The target was small ribosomal subunit protein uS19, a component of the ribosome. The site combined an exposed strand with neighboring helical and loop residues.

Target sequence: MARSLKKGPFVDIKLEKRVLDMNEGKKKSVIKTWSRRSMITPDFVGHTFAVHNGNKFIPVYVTENMVGHKLGEFAPTRSFKSHPTK

Starting design, a 94-residue helical minibinder: GEEEEEEEEERRRIIRKFLISLNGMLAELESKGYPKYARALRRIIRALERVAEDVGSPNFDERVDFLIELVMKIIQEVGDEELLEELREEAKKQ

Structure prediction before any mutation:
């Protein structure tokens, strides 16, 4: 029995709808999103997302090898700096 | 310290995953026939690879931020070029 079955894959519904609309025939443009936890579906492949990292949008081009991972895994976050900066 | 070393490994891992995405973008630019932008992106990728080897540097976050800004500029310029090409093609259909 898998742990945390209630934590199954999450996909932001609005984000998925925008992807499907673009696949249907709209011109592709960069898709801005804050949904770092959305799982990458096969429909996402070939799109570029601007994924927010808490500070800025990070461009993430999705390839087939990324399906099943979360968008945020490919958008670097700013970590707390290792050394103080004045 | 040991906390900094663990954090450095995490940052290195994240940058390597970002590089996977950038390499996909590079292939797309080459496929679309944008060699100028592909060359620029390749330079950024190589710079990020070097940054990933030195995640403990005091200016690491600034170096990453700068390179990310350059990638965003490439994306914007490519989008502009695609729009201009579409307008040219529509003008020919008169």
């Amino acid at each position: 029995m898998a742990r945390s079955l209630k934590k199954g894959p999450f996909v932001d519904i609005k984000l998925e709808k925008r992807v499907l609309d673009m696949n249907e025939g709209k011109k592709k443009s960069v898709i801005k999103t804050w949904s770092r936890r959305s799982m990458i579906t096969p429909d996402f492949v070939g799109h570029t997302f601007a994924v927010h990292n808490g500070n800025k949008f990070i461009p993430v081009y999705v390839t087939e090898n990324m399906v099943g991972h979360k968008l945020g895994e490919f958008a670097p976050t700013r970590s707390f700096k290792s050394h103080p900066t004045k | 310290g040991e906390e900094e070393e663990e954090e450095e490994e995490e940052r290195r891992r994240i940058i390597r995953k970002f590089l996977i995405s950038l390499n996909g973008m590079l292939a797309e630019l080459e496929s679309k026939g944008y060699p100028k932008y592909a060359r620029a992106l390749r330079r950024i990728i190589r710079a990020l690879e070097r940054v990933a080897e030195d995640v403990g540097s005091p200016n690491f976050d600034e170096r990453v931020d700068f390179l990310i800004e350059l990638v965003m500029k490439i994306i914007q310029e490519v989008g502009d070029e695609e729009l201009l090409e579409e307008l040219r093609e529509e003008a020919k259909k008169q």

All structures and binding effects were computed, and none was tested experimentally.

The binder initially engaged through its first and third helices. In helix 1, Ile14, Ile15 and Phe18 met target Pro76, Lys17 paired with target Glu73, and Ser21, Met25 and Glu28 gathered around target Tyr61. In helix 3, Ile68 lay against target Ile58, while Val71, Met72 and Ile75 covered target Pro59. Binder Asp65 and Glu69 formed salt bridges with target Arg78 and Lys56, respectively. Each step modified the running best, initially this design, and replacements were carried forward only when they improved the prediction.

Against the target, the p.Lys17Leu + p.Asp61Asn + p.Glu62Ile form was predicted to perform worse than the running best. It could not be placed reliably. Lys17 had touched target Phe74 and formed a salt bridge with Glu73, which leucine cannot make. Asp61 had only grazed target Arg78 and Ser79, and Glu62 had no steady contact. The lost charge pair was a plausible but unisolated cause.

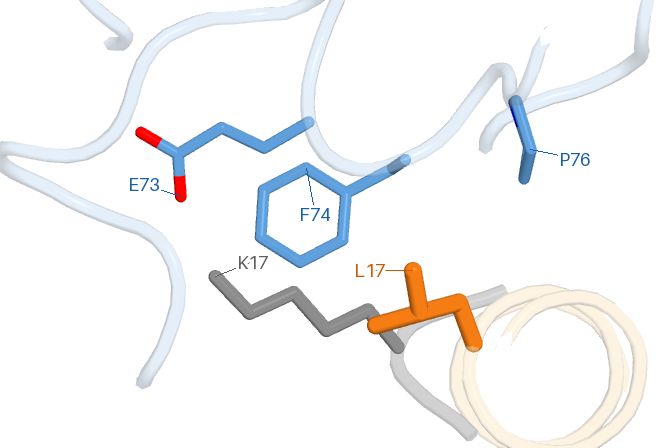
Binder p.Lys17Leu near target Glu73, Phe74 and Pro76, with the old side chain gray, the new one orange and target residues blue. Each close-up shows one of several predicted models, with close polar atoms joined by dashes; only those that persist from model to model count as bonds in the text.

When p.Glu6Ala + p.Glu10His + p.Leu22Tyr was introduced, predicted binding improved, and this variant became the running best. Positions 6 and 10 made no steady contact before or after. Leu22 had made none either, but Tyr22 reached target Pro59 and hydrogen-bonded to its backbone. Tyrosine offers both a ring and a hydroxyl to an exposed strand, making it the likeliest contributor. Helix 3 also gained contacts with target Thr48, Lys56 and Phe57, while helix 1 lost some packing.

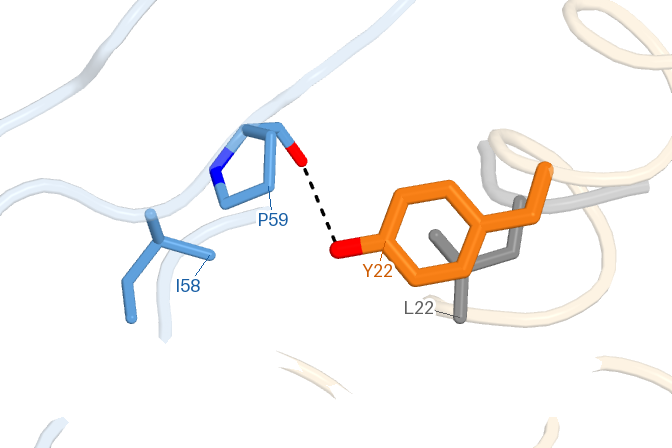
Binder p.Leu22Tyr beside target Ile58 and Pro59.

The binder bearing p.Tyr22Ile + p.Glu28Val was expected to stick far worse than the running best. No dependable complex emerged. Isoleucine could not reproduce the hydrogen bond from Tyr22 to target Pro59, and valine had less reach than Glu28, which had rested against target Tyr61. Either loss could have mattered.

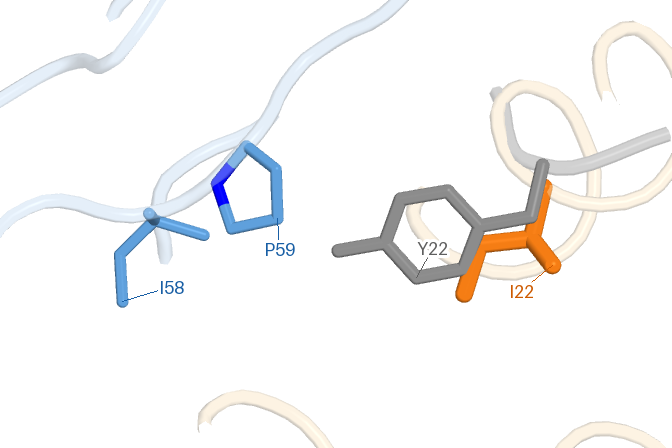
Binder p.Tyr22Ile beside target Ile58 and Pro59.

Against the target, the p.Ile68Met + p.Met72Leu form performed far worse than the running best in the predictions. Its placement was uncertain. Ile68 had covered target Ile58 and Pro59, and Met72 had covered Phe57 and Pro59. Both replacements remained hydrophobic, suggesting that side-chain shape mattered along this strand.

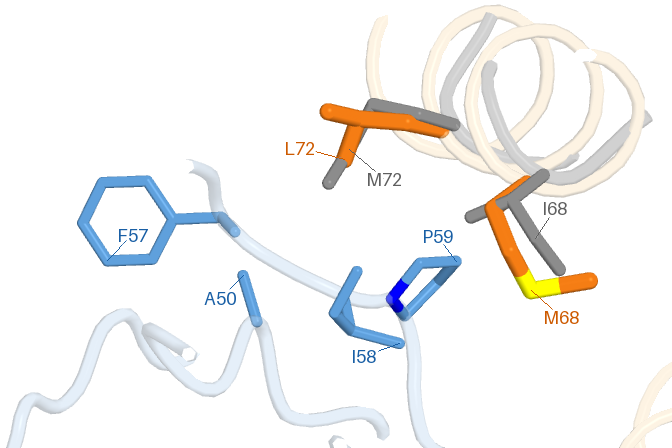
Binder p.Ile68Met + p.Met72Leu near target Ala50, Phe57, Ile58 and Pro59.

With p.Glu28Asp + p.Val51Ala + p.Met72Leu + p.Glu86Arg in the running best, modeled binding was greatly weakened. The binding arrangement was unresolved. The replacements shortened the side chain facing target Tyr61 and reshaped the one over Phe57 and Pro59. Val51, in helix 2, had no steady contact, and Glu86 had only brushed target Lys27. The individual effects could not be separated.

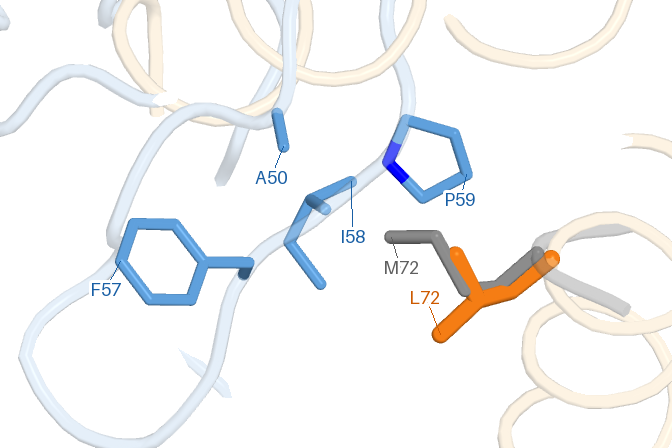
Binder p.Met72Leu, overlaid on the earlier design's pose, near target Ala50, Phe57, Ile58 and Pro59.

The binder bearing p.Glu7Leu + p.Ile14Gln + p.Asp65Glu + p.Glu69Val was predicted to hold the target far less well than the running best. It found no reliable position. Glu7 had been marginal, but Ile14 had contacted target Pro76 and Phe80, nonpolar rings less suited to glutamine. The replacement of Asp65 lengthened an acid that had bridged target Lys56 and Arg78, and that of Glu69 removed another partner of Lys56. Both packing and charge pairing may have suffered.

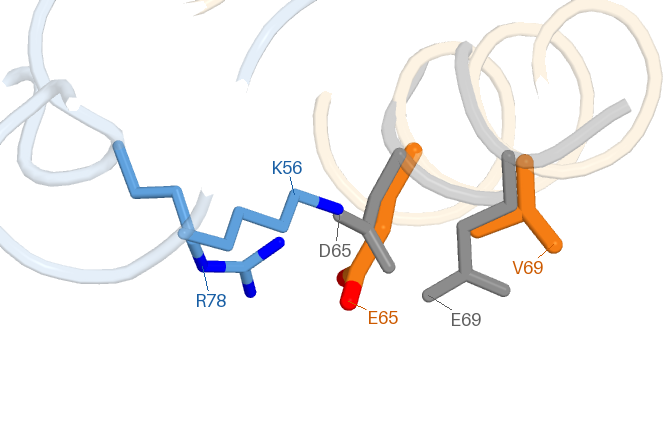
Binder p.Asp65Glu + p.Glu69Val, overlaid on the earlier design's pose, near target Lys56 and Arg78.

The p.Glu7Met + p.Glu28Lys + p.Glu69Tyr form was computed to perform far worse than the running best. No trustworthy complex was obtained. Glu7 had skimmed target Phe80, Glu28 had leaned on Tyr61, and Glu69 had paired with Lys56. Removing these acids and adding a lysine plausibly made the binder less complementary to a basic target.

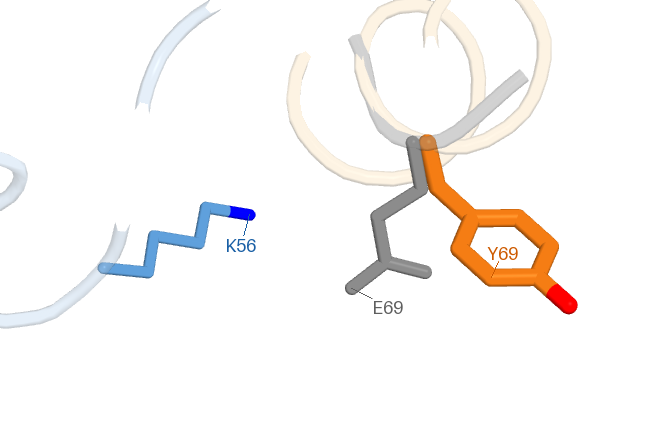
Binder p.Glu69Tyr, overlaid on the earlier design's pose, near target Lys56.

When p.Ile14Leu + p.Phe18Met + p.Tyr22Met was introduced, predicted binding fell sharply. The binder's position became uncertain. Along helix 1, Ile14 had met target Pro76 and Phe80, Phe18 had met Ile58 and Pro76, and Tyr22 had met Pro59. Flexible methionines probably substituted poorly for the rigid rings and could not supply the tyrosine hydroxyl.

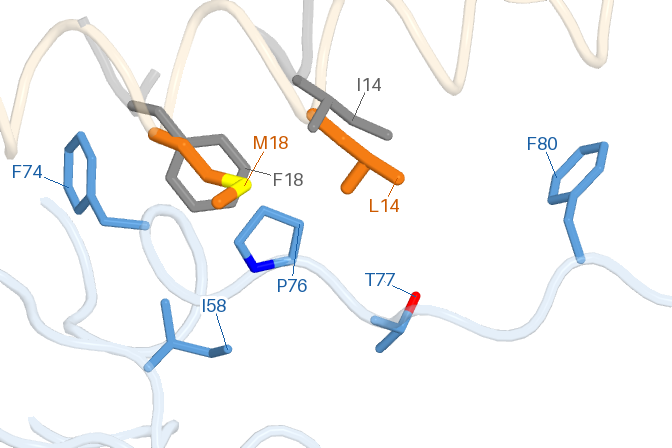
Binder p.Ile14Leu + p.Phe18Met near target Ile58, Phe74, Pro76, Thr77 and Phe80.

The binder bearing p.Glu62Arg + p.Val71Thr was expected to stick better than the running best, and succeeded it. Threonine, similar in shape to valine, preserved the contact with target Pro59. Position 62 had no steady contact in either form, but neighboring Asp61 gained a salt bridge with target Arg78. This indirect change may have helped, although neither replacement was tested alone.

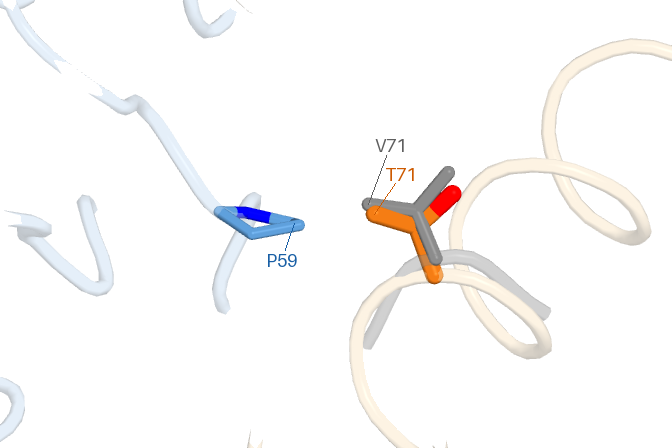
Binder p.Val71Thr beside target Pro59.

Against the target, the p.Glu7Lys + p.Phe18Lys + p.Glu28Arg + p.Glu69Lys form was predicted to fare far worse than the running best. It could not be positioned with confidence. Glu7 had by then hydrogen-bonded to target Ser79 and touched Phe80, while Glu28 had contacted Tyr61. The replacements also put a charge where Phe18 had covered target Ile58 and Pro76, and reversed the charge facing Lys56. Repulsion and lost hydrophobic contact were both likely.

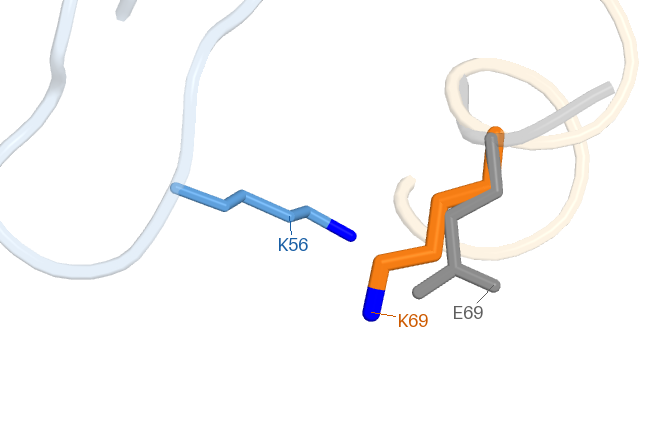
Binder p.Glu69Lys, overlaid on the earlier design's pose, near target Lys56.

Introducing p.Ala52Gly + p.Glu85Arg improved modeled binding and gave a new running best. Neither position, in helices 2 and 3 respectively, steadily touched the target before or after, and the salt bridge from binder Asp61 to target Arg78 disappeared. The contacts did not explain the gain.

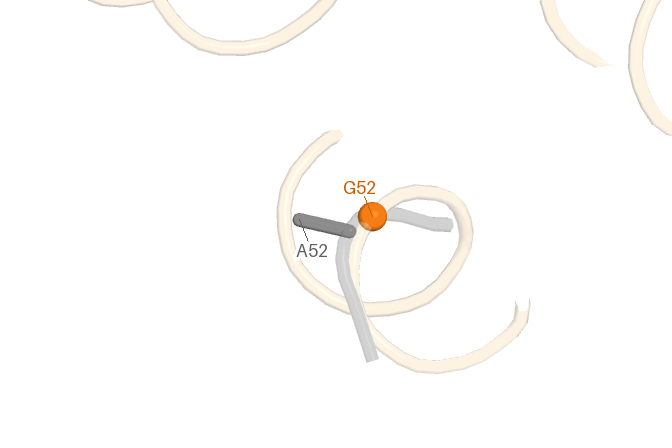
Binder p.Ala52Gly, with no target residue close enough to be drawn.

The binder bearing p.Lys32Arg + p.Met72Leu was predicted to stick far worse than the running best. Position 32 remained clear of the target. Leu72 kept the contact that Met72 had made with target Pro59 but lost Phe57, suggesting that the shorter, branched side chain fitted less well in this setting.

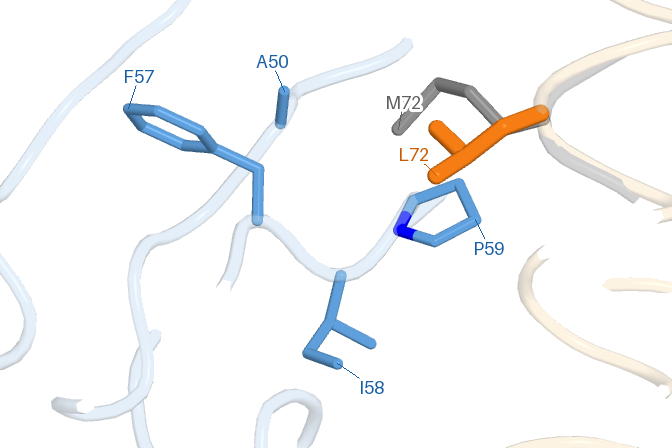
Binder p.Met72Leu near target Ala50, Phe57, Ile58 and Pro59.

The p.Lys32Arg + p.Met72Leu + p.Glu81Arg form was computed to perform far worse than the running best. Positions 32 and 81 made no steady contact, and Leu72 again retained target Pro59 without reaching Phe57. A new contact between binder Ile75 and target Val30 evidently did not compensate.

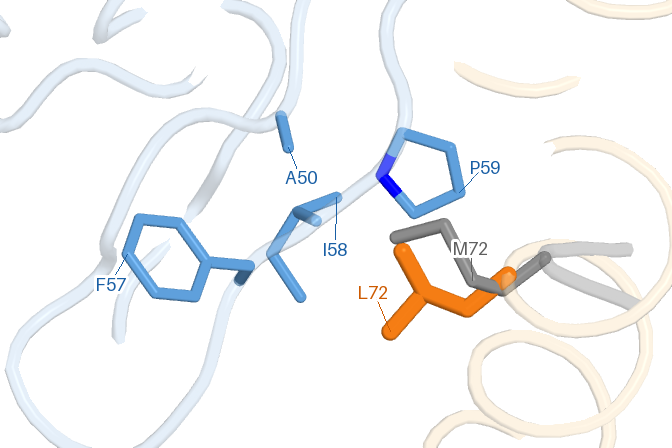
Binder p.Met72Leu beside target Ala50, Phe57, Ile58 and Pro59.

When p.Lys17Ile + p.Ile68Ala + p.Met72Leu was introduced, predicted binding was essentially unchanged, and the running best was kept. Ile17 gave up the salt bridge with target Glu73 but touched Pro76 as well as Phe74. Ala68 lost target Ile58 and kept Pro59, while Leu72 now reached Val30, Ala50, Phe57 and Pro59. The smaller residue at 68 may have let helix 3 settle differently and accommodate leucine. Elsewhere, binder Met25 gained contacts with the target strand and Tyr22 lost its hydrogen bond. The charge pair at 17 thus appeared dispensable when packing changed with it.

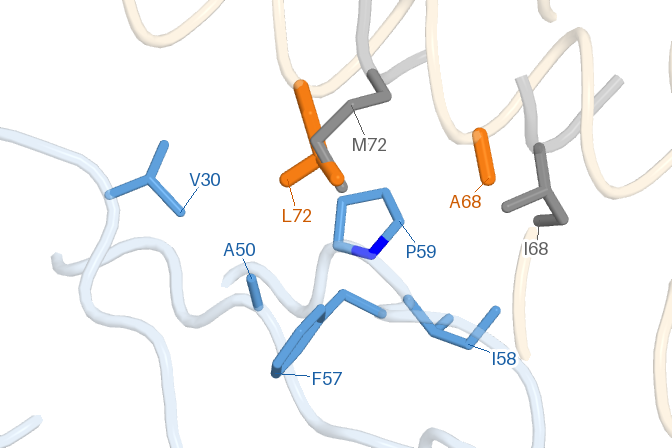
Binder p.Ile68Ala + p.Met72Leu near target Val30, Ala50, Phe57, Ile58 and Pro59.

The binder bearing p.Ser21Ala + p.Glu28Arg was expected to stick far worse than the running best. Modeling gave no dependable placement. Ser21 had hydrogen-bonded to the backbone of target Tyr61, and Glu28 had both hydrogen-bonded to that residue and rested against it. Alanine lacks the hydroxyl and arginine reverses the charge, so both attachments to Tyr61 were probably disturbed.

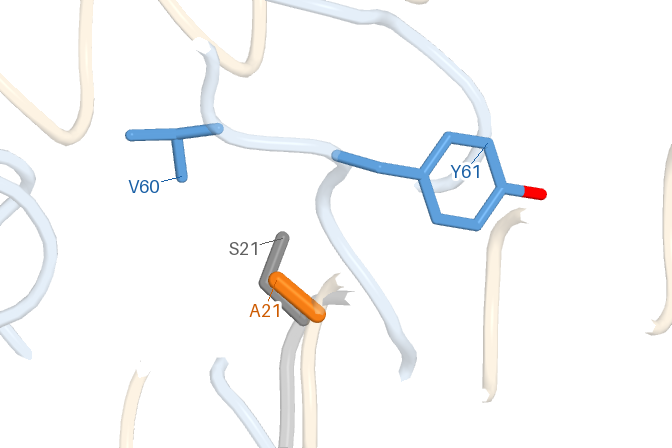
Binder p.Ser21Ala, overlaid on the earlier design's pose, near target Val60 and Tyr61.

Against the target, the p.Lys17Arg + p.Asp65Gly + p.Glu69Asp + p.Glu86Ala form was predicted to perform better than the running best, and was adopted. Arg17 preserved the salt bridge with target Glu73 and the contact with Phe74, and added packing and a backbone hydrogen bond to Glu73, as its broad guanidinium group allows. Gly65 surrendered the salt bridges with target Lys56 and Arg78. However, Asp69 paired with Lys56 and hydrogen-bonded to Ser82, whereas Glu69 had by then lacked steady contact. Binder Glu7 picked up target Arg78, although binder Arg11 also came close to that like charge. Ala86 lost a marginal contact with target Lys27, Phe18 left target Pro76, and Tyr22 lost its hydrogen bond. No single replacement could be credited.

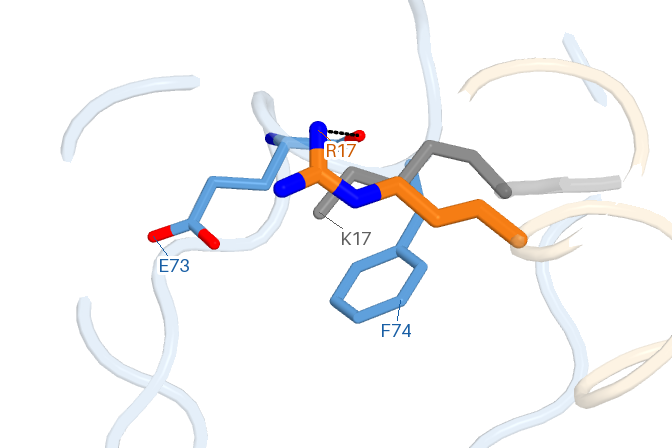
Binder p.Lys17Arg beside target Glu73 and Phe74.

This design was the best overall, with a confidently modeled interface and far better predicted binding than the start. It carried p.Glu6Ala + p.Glu10His + p.Lys17Arg + p.Leu22Tyr + p.Ala52Gly + p.Glu62Arg + p.Asp65Gly + p.Glu69Asp + p.Val71Thr + p.Glu85Arg + p.Glu86Ala.

Final sequence: GEEEEAEEEHRRRIIRRFLISYNGMLAELESKGYPKYARALRRIIRALERVGEDVGSPNFDRRVGFLIDLTMKIIQEVGDEELLRALREEAKKQ

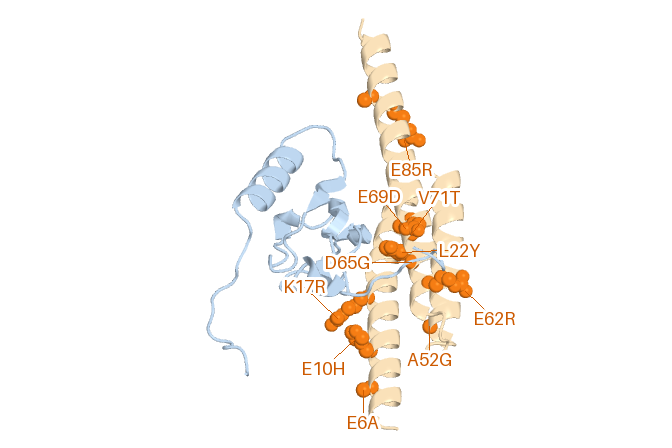
The final complex, with the target pale blue, the binder pale orange and side chains that differ from the start as orange spheres.

The predictions favored close, largely nonpolar coverage of target Ile58 and Pro59 by binder Phe18, Tyr22, Ile68, Thr71, Met72 and Ile75. Binder Ile14 extended this surface to target Pro76, and Phe18, Val64 and Ile68 met target Phe80. Around that core, they favored a small hydroxyl at binder position 21 and Met25 and Glu28 beside target Tyr61, arginine at 17 facing Glu73, and acids at 7 and 61 for Arg78 and at 69 for Lys56.

Although replacements were always tested in combination, the predictions argued against removing the rings at binder positions 18 and 22, replacing Glu28, or reversing the charges facing the target's basic residues. They also disfavored leucine at 72, which was tolerated only alongside alanine at 68 and isoleucine at 17.